Designing a minibinder against a molluscan RNase H-like domain

The target is a reverse transcriptase RNase H-like domain-containing protein from Mollusca, and the sequence shown may be a single domain of it.

Target sequence: MTRKGTPNKLLWSESAEKSFMSLRKALTKFPILKLPNLKEPFVLQTDASDRGIGAVLLQDDHGKKLPVAYASRKLKGAECAYATVEKECLAIVWAIQKFRRYLYGTEFIIETDHKPLMYLNRSKLTSSRLMRWALLLQPYRFRIVAIKGRDNVGADYLSRI

The starting design is an 80-residue minibinder: SKNRLIFLRKVRRATRQALDYILDVIEENDDPDENWILILPTPVQYKDEDDNDAVAFVLAGYDSATNTVKVDVVKQKRSQ

The two are predicted to dock like this:
Amino acid sequence: MTRKGTPNKLLWSESAEKSFMSLRKALTKFPILKLPNLKEPFVLQTDASDRGIGAVLLQDDHGKKLPVAYASRKLKGAECAYATVEKECLAIVWAIQKFRRYLYGTEFIIETDHKPLMYLNRSKLTSSRLMRWALLLQPYRFRIVAIKGRDNVGADYLSRI
Amino acid sequence: SKNRLIFLRKVRRATRQALDYILDVIEENDDPDENWILILPTPVQYKDEDDNDAVAFVLAGYDSATNTVKVDVVKQKRSQ
């Protein structure tokens, strides 16, 4: 399989492998022994870094968090130079679009350790980019909750790989 | 046994569901310059060797940069 002096080839990218194996380990280490009642609303966790964005979609049933989906991507082009608030807003907009088949037509909670939209609601929108993103969010019903960074480690991890 | 076949049929159904979602995402999000990763754990309720209720996950991942799918089955072991 492996030639001398050449690393083992992966089926897919190193970022995909890290994400896949991270979720696999979590499912093995913290088992969900019974299917939860999926009537509870979705919880979307997002984070952004200097190089990427990450999102974790969950359902919370009686205190048990069921993972529904992980998504991530690298920032590209001008996005790498966006302000921190803009990167956090981008993470939210992108994740909602990626998960729209789960999220459209239902109320959900966005958890972030940074308050991009709450911060923007306290300030007037000063960027056409932020205004366009706000328009893209109009069809969705959600509220944003600040959480501690230690409670957002999955989305943070996905944003950095 | 009968339980093995039932389990594998459930795995097949969960795999199809995850792949269908991945296809929908690809068809709906068509920026060819966007490199993204999607990982979907689909739960499967089944009977283990001792006929007890158990949960497994069909773990499906897609990497748009390589157009590659990976699927694994993660069984969760009961504590005795």

The site includes a target strand running from Leu66 to Lys74, a helix bearing Phe20, Leu23 and Leu27, and the loops around Trp12 and Ile32. Another helical stretch contributes Trp94 and the residues from Lys98 to Tyr102. The binder meets this surface with a helix, three strands and their loops.

All structures and outcomes here come from computation, and none has been measured. Each mutant is built from, and compared with, the best design so far, called the parent.

1. Q: How does E28D alter the way the binder recognises the target?
A: Predicted recognition is essentially unchanged, and the starting design remains the parent. Glu28, on the binder's helix, lies against target Arg100 and forms a salt bridge with it. Aspartate is a methylene shorter but does the same, which suggests that this pairing tolerates either length of acid.

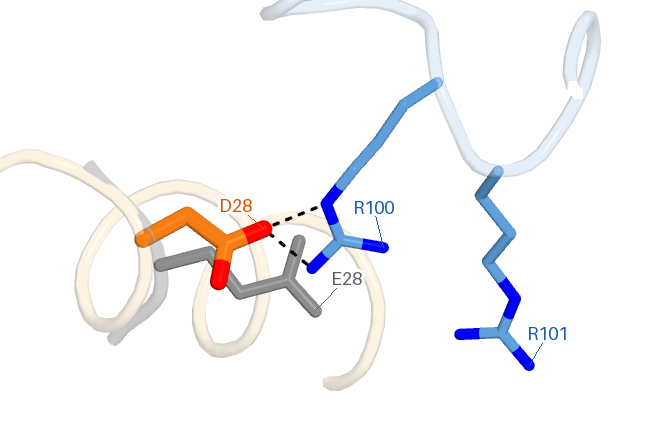
E28D is shown with the old side chain in gray, the new one in orange, and target Arg100 and Arg101 in blue. Dashes in these pictures mark polar contacts in a single prediction; only those that persist from model to model count as bonds in the text.

2. Q: If L38K is made, would you expect a stronger or weaker binder?
A: Far weaker, by prediction, so the mutant is discarded. Leu38, on the binder's first strand, only grazes target Tyr70, Ala71 and Phe99. With lysine, the binder cannot be placed reliably, so there are no new contacts to interpret. One inference is that a charge is costly in these largely nonpolar surroundings.

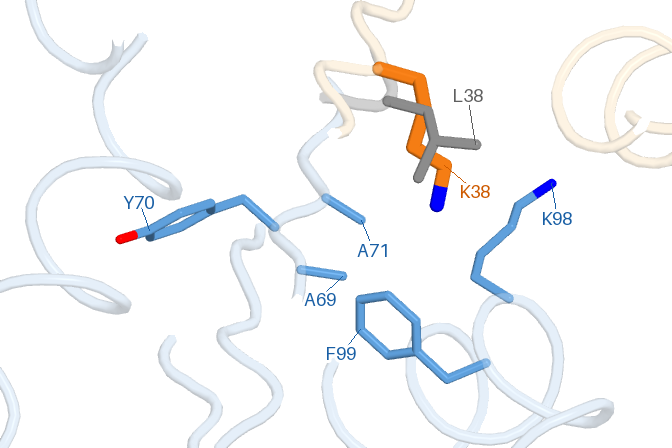
L38K is shown with target Ala69, Tyr70, Ala71, Lys98 and Phe99.

3. Q: Can we order L40Y without expecting to lose binding?
A: No, predicted binding drops sharply, and leucine stays. Leu40, also on the binder's first strand, rests on target Ala69, whereas tyrosine lies against target Tyr102 instead. The larger ring may not fit the space over the small alanine, and its new contact does not seem to compensate.

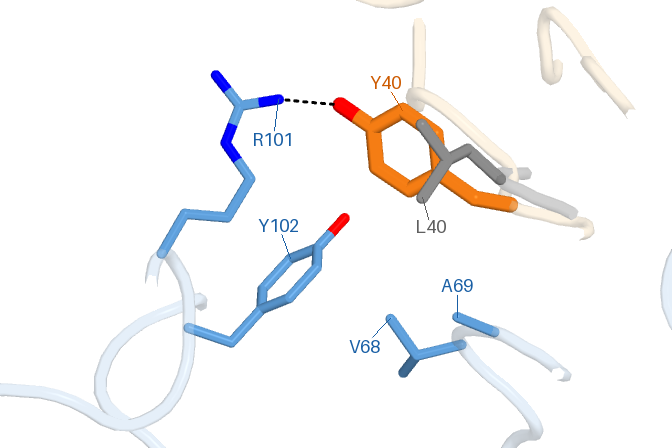
L40Y is shown with target Val68, Ala69, Arg101 and Tyr102.

4. Q: Is P41R+G61R predicted to improve on the parent?
A: No, it is a large step backward, and neither substitution is kept. Pro41, on the binder's first strand, nestles among target Leu23, Leu27, Pro67 and Val68. Arginine still touches Leu27 and Pro67 and adds hydrogen bonds to the target backbone at Pro67 and Val68. On the second strand, binder Gly61 scarcely reaches target Trp12 and Phe20, while Arg61 presses on Phe20. The binder shifts, its Ile37 leaving target Ser15 and Ala16 and its Ile39 leaving target Ser19. Crowding is a plausible cause, but neither arginine can be blamed alone.

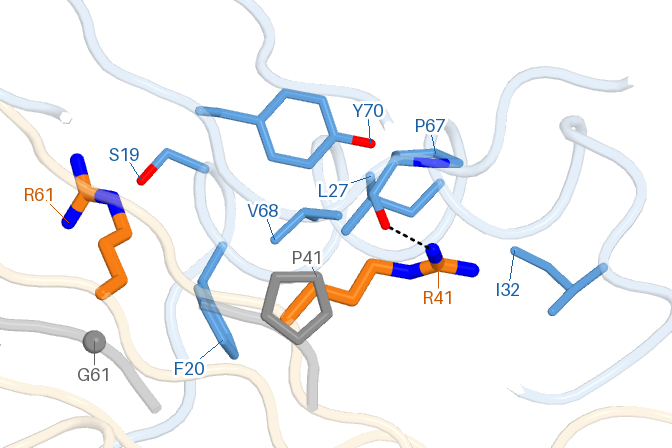
P41R+G61R is shown with target Phe20, Leu27, Pro67 and Val68.

5. Q: Does L38F+Q45I bring a gain in affinity?
A: No, it reduces predicted affinity, and the parent stands. Where binder Leu38 makes only light contact, phenylalanine leans on target Ala71, Lys98 and Phe99. Further along that strand, Ile45 touches target Leu35 just as glutamine does. Binder Trp36 and Val74 gain contacts with target Arg73 and Thr28 respectively, but binder Glu34 loses its salt bridge to target Lys98. The ring may disturb that lysine, although the effects of the two substitutions cannot be separated.

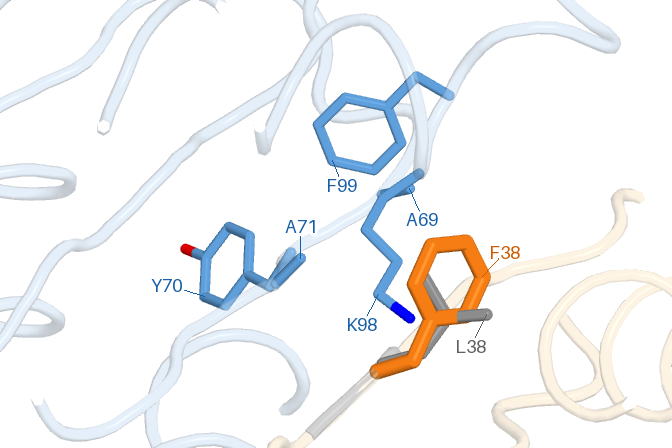
L38F is shown with target Ala69, Tyr70, Ala71, Lys98 and Phe99.

6. Q: With N29D+Q76G, would the binder hold the target more firmly?
A: No, the modelled hold is about as firm as before, and the pair is not adopted. Binder loop residue 29 only brushes target Lys98, whether it is asparagine or aspartate. Gln76, in another binder loop, hydrogen-bonds to the target backbone at Leu27 and Ile32 and lies against Pro31 and Ile32. Glycine gives this up, but binder Lys77 gains a backbone hydrogen bond with target Thr28, which may offset the loss.

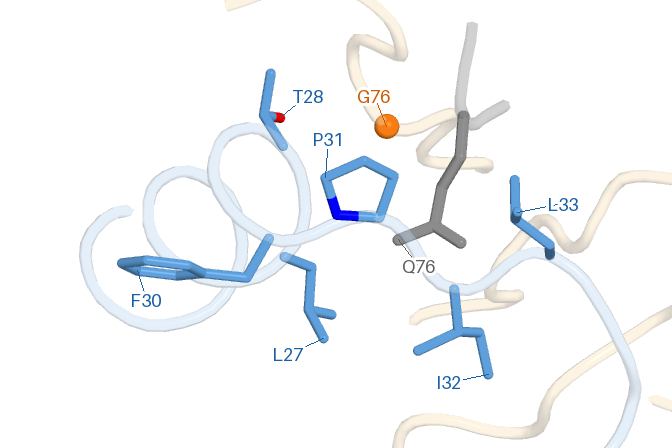
Q76G is shown with target Leu27, Thr28, Pro31 and Ile32.

7. Q: What does L38V do to recognition of the target?
A: Predicted recognition worsens, so leucine is retained. Valine contacts target Lys98, in place of leucine's glancing approach to target Tyr70, Ala71 and Phe99. Target Tyr70 also loses its packing with binder Ile39 and meets binder Pro41 instead. Taken with the earlier mutants, this suggests that leucine's size and shape help seat the strand, despite its faint direct contacts.

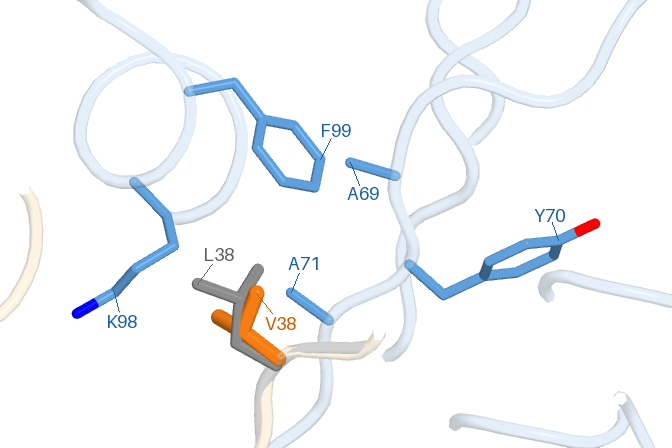
L38V is shown with target Ala69, Tyr70, Ala71, Lys98 and Phe99.

8. Q: Would you call the D63L mutant a stronger or weaker binder?
A: Weaker, as computed, and it is set aside. Asp63, on the binder's second strand, sits against target Trp12 and Ala16 and hydrogen-bonds to the backbone and side chain of target Ser13. Leucine touches the same residues, but its side chain cannot form hydrogen bonds, and nearby packing rearranges. Nonpolar contact appears to be a poor exchange for this polar anchor.

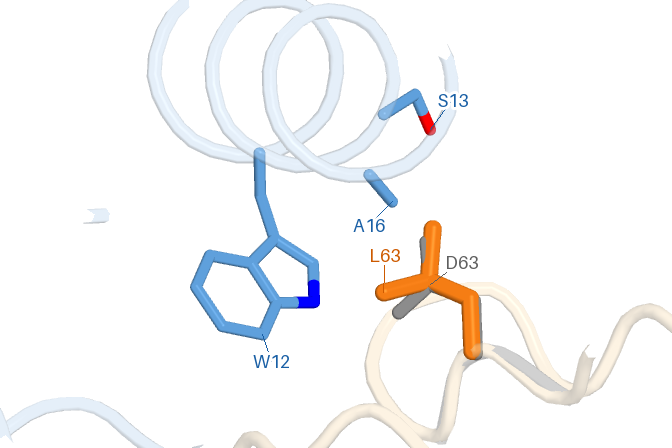
D63L is shown with target Trp12, Ser13 and Ala16.

9. Q: Could we order E34L and expect binding to hold up?
A: No, binding is predicted to fall steeply, and glutamate stays. From a binder loop, Glu34 forms salt bridges with target Arg73 and Lys98, hydrogen-bonds to target Trp94, and lies against Arg73 and Trp94. Leucine retains only the packing against Trp94. The likely cost is leaving a basic patch without its complementary charge.

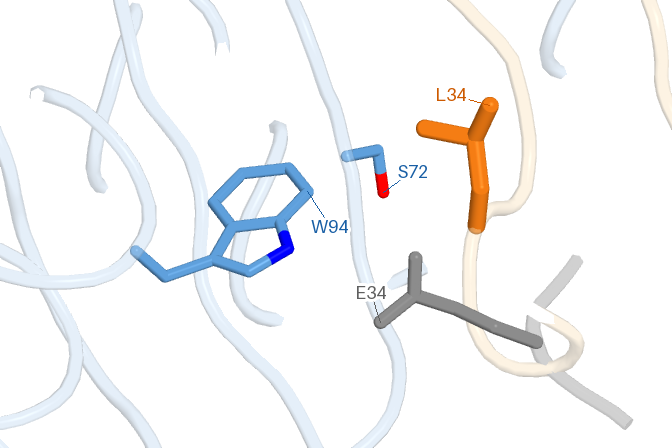
E34L is shown with target Ser72 and Trp94, with the old binder laid onto the new pose.

10. Q: Is the K70Y mutant predicted to be an improvement?
A: No, it is a major setback, and the parent is unchanged. Lys70, on the binder's third strand, lies along target Trp12 and Phe20 and forms a salt bridge with target Glu17. Tyrosine keeps the aromatic neighbours but loses the bridge, and extra packing elsewhere does not rescue it. Lysine probably suits this spot because it offers both a hydrocarbon stem and a charged tip.

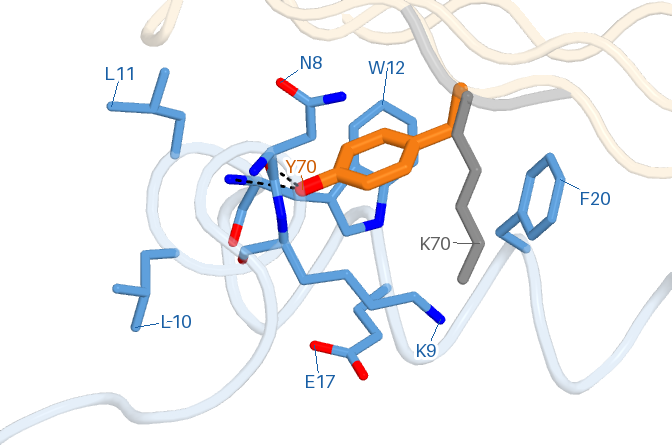
K70Y is shown with target Trp12, Glu17 and Phe20.

11. Q: Is V55A a gain-of-affinity substitution?
A: No, computed affinity falls, so valine remains. Val55, on the binder's second strand, fits against target Ile32, Leu33 and Lys34, whereas alanine hardly reaches Ile32. Binder Ile39 and Gln76 also lose packing with target Tyr70 and Pro31 respectively. A lone methyl group seems too small to support this target loop.

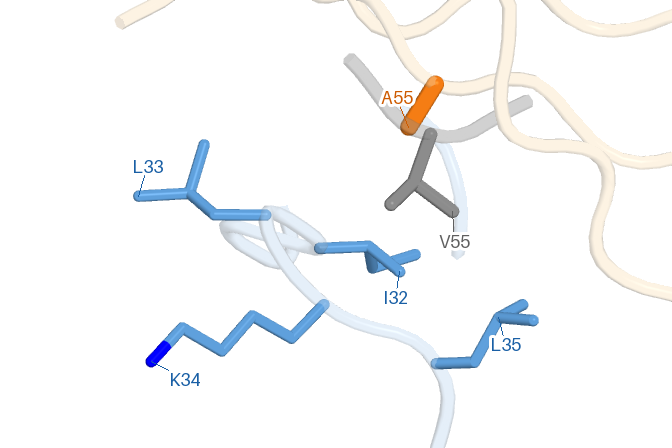
V55A is shown with target Ile32, Leu33, Lys34 and Leu35.

12. Q: Would E34R give the binder a firmer grip on the target?
A: No, the predicted grip is less firm, and the mutant is dropped. Arginine lies against target Arg73 and Lys76, but it forfeits glutamate's salt bridges and brings a positive charge close to Arg73. Binder Asp31 also loses its bridge to target Lys76. Since both leucine and arginine fare worse than glutamate, negative charge is probably what this position needs.

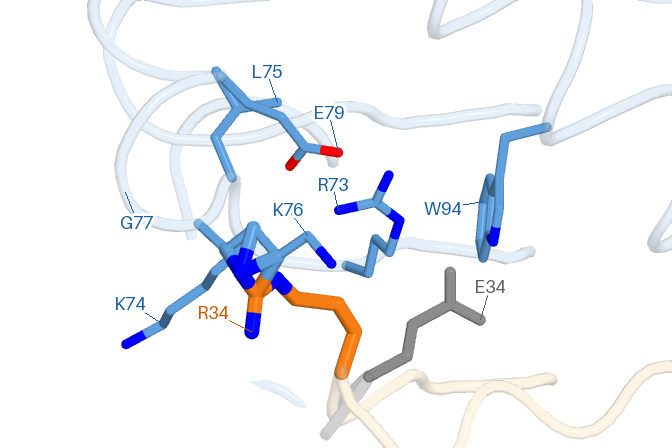
E34R is shown with target Arg73, Lys76 and Trp94.

13. Q: How does Y21V+V71I change the binder's recognition of the target?
A: Predicted recognition improves, and this mutant becomes the parent. Tyr21, on the binder's helix, rests on target Arg101 and Tyr102 and hydrogen-bonds to the backbone of target Lys98. Valine keeps only the Arg101 contact. On the third strand, binder residue 71 just skims target Phe20 both before and after. These contacts do not explain the gain, and neither substitution can take the credit alone.

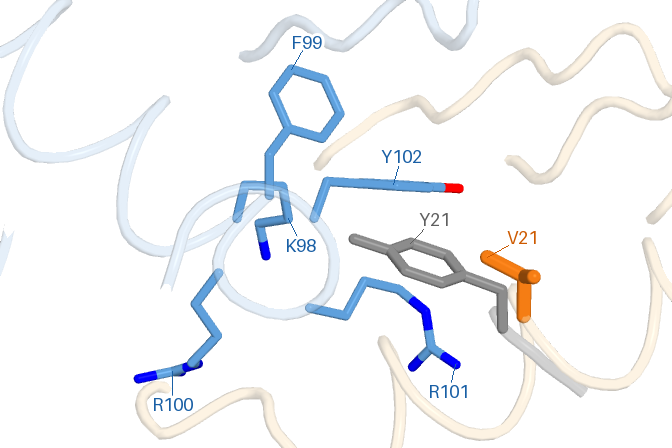
Y21V is shown with target Lys98, Arg101 and Tyr102.

14. Q: If P41N is made, is the result a stronger or weaker binder?
A: Stronger, by prediction, so P41N joins Y21V+V71I in the parent. Asparagine keeps proline's packing against target Leu27 and Val68, though not Leu23 and Pro67. It hydrogen-bonds to the backbone of target Pro67 and pairs backbone to backbone with Val68. Proline lacks a backbone NH, so replacing it plausibly extends the strand pairing. Arg41 makes these bonds too, so asparagine's compact size, or the absence of Arg61, probably also matters. Elsewhere some packing is lost, including that of binder Leu40 on target Ala69, while binder Asp20, Val21 and Glu34 gain contacts with target Arg101, Tyr102 and Lys76 respectively.

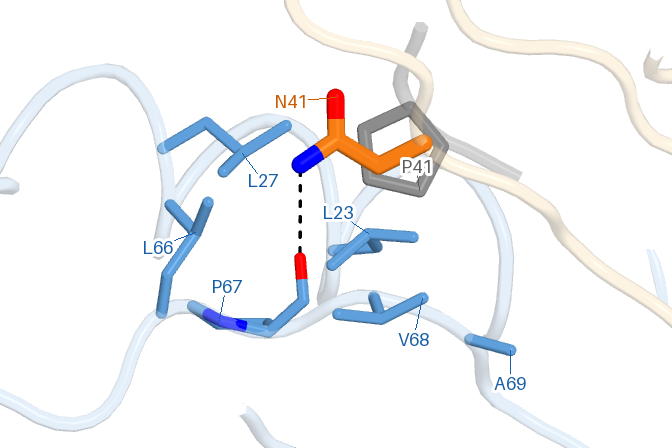
P41N is shown with target Leu23, Leu27, Pro67 and Val68.

15. Q: Can we order D24E+N29Q without expecting to lose binding?
A: Yes, predicted binding holds steady, though with no clear gain the parent stays. On the binder's helix, Glu24 preserves aspartate's packing and salt bridge with target Arg101. Binder Asn29 hydrogen-bonds to target Lys98 in this parent, while glutamine makes only faint contact. The contacts just gained by binder Asp20, Val21 and Glu34 also disappear, which suggests that they contribute little.

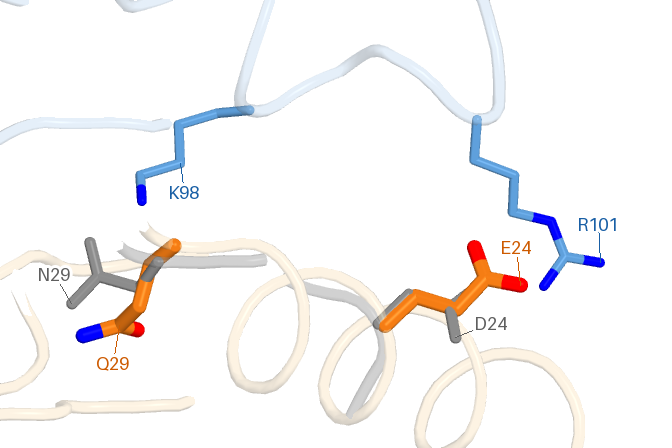
D24E+N29Q is shown with target Lys98 and Arg101.

16. Q: Is F57L+Q76K predicted to do better than the parent?
A: No, it is a step backward and is not carried forward. In this parent, Phe57 on the binder's second strand spans target Leu27, Leu33 and Leu66, while leucine reaches only Leu27. Binder Gln76 hydrogen-bonds to the target backbone at Phe30, Pro31 and Leu33. Lysine bonds at Leu27, Thr28 and Phe30 instead, and still touches target Ile32. Thinner hydrophobic packing is a reasonable explanation, but neither substitution is tested alone.

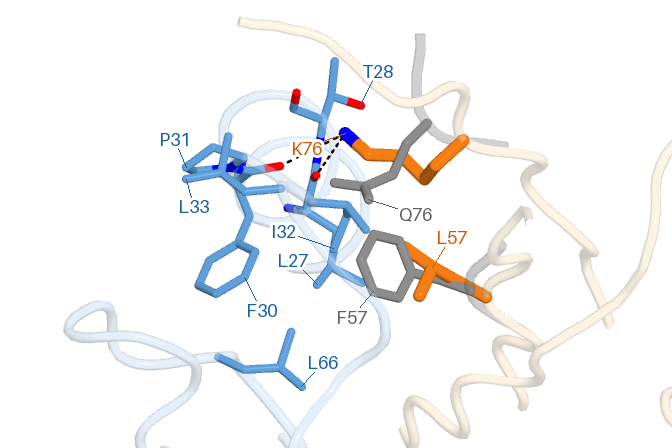
F57L+Q76K is shown with target Leu27, Phe30, Ile32, Leu33 and Leu66.

The best design carries Y21V+P41N+V71I. It is predicted to be far better than the starting design, and its interface is modelled with confidence.

Final sequence: SKNRLIFLRKVRRATRQALDVILDVIEENDDPDENWILILNTPVQYKDEDDNDAVAFVLAGYDSATNTVKIDVVKQKRSQ

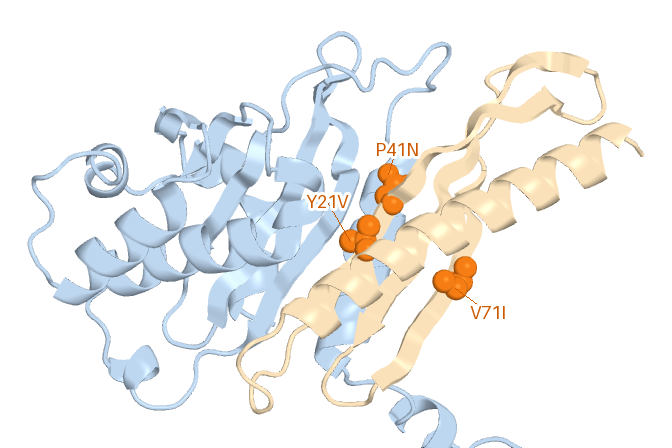
The whole final complex is shown with the target in pale blue, the binder in pale orange, and the side chains that differ from the start as orange spheres.

So what does this target want from a binder? The predictions favor a strand that pairs with the target's own, with binder Ile37, Ile39 and Asn41 bonding to the backbone of target Ser72, Tyr70 and Val68. Along that binder strand they prefer leucine at 38 and 40, and asparagine over proline at 41. Beside it, they favor nonpolar side chains large enough to reach the region around target Leu27 and Leu33: valine at binder position 55 and, less certainly, phenylalanine at 57. Binder Val21 and Ile71 are favored as a pair.

Around this core, the predictions favor matched polar groups on the binder: an acid at 34 for target Arg73 and Lys98, a hydrogen-bonding aspartate at 63 for target Ser13, and lysine at 70 for target Trp12, Glu17 and Phe20. Either acid appears to serve at binder positions 24 and 28, and position 29 seems tolerant. The predictions disfavor trading the polar anchors for hydrophobic bulk, placing positive charge at 34 or 38, shrinking 38 or 55, putting tyrosine at 40, and introducing arginines together at 41 and 61.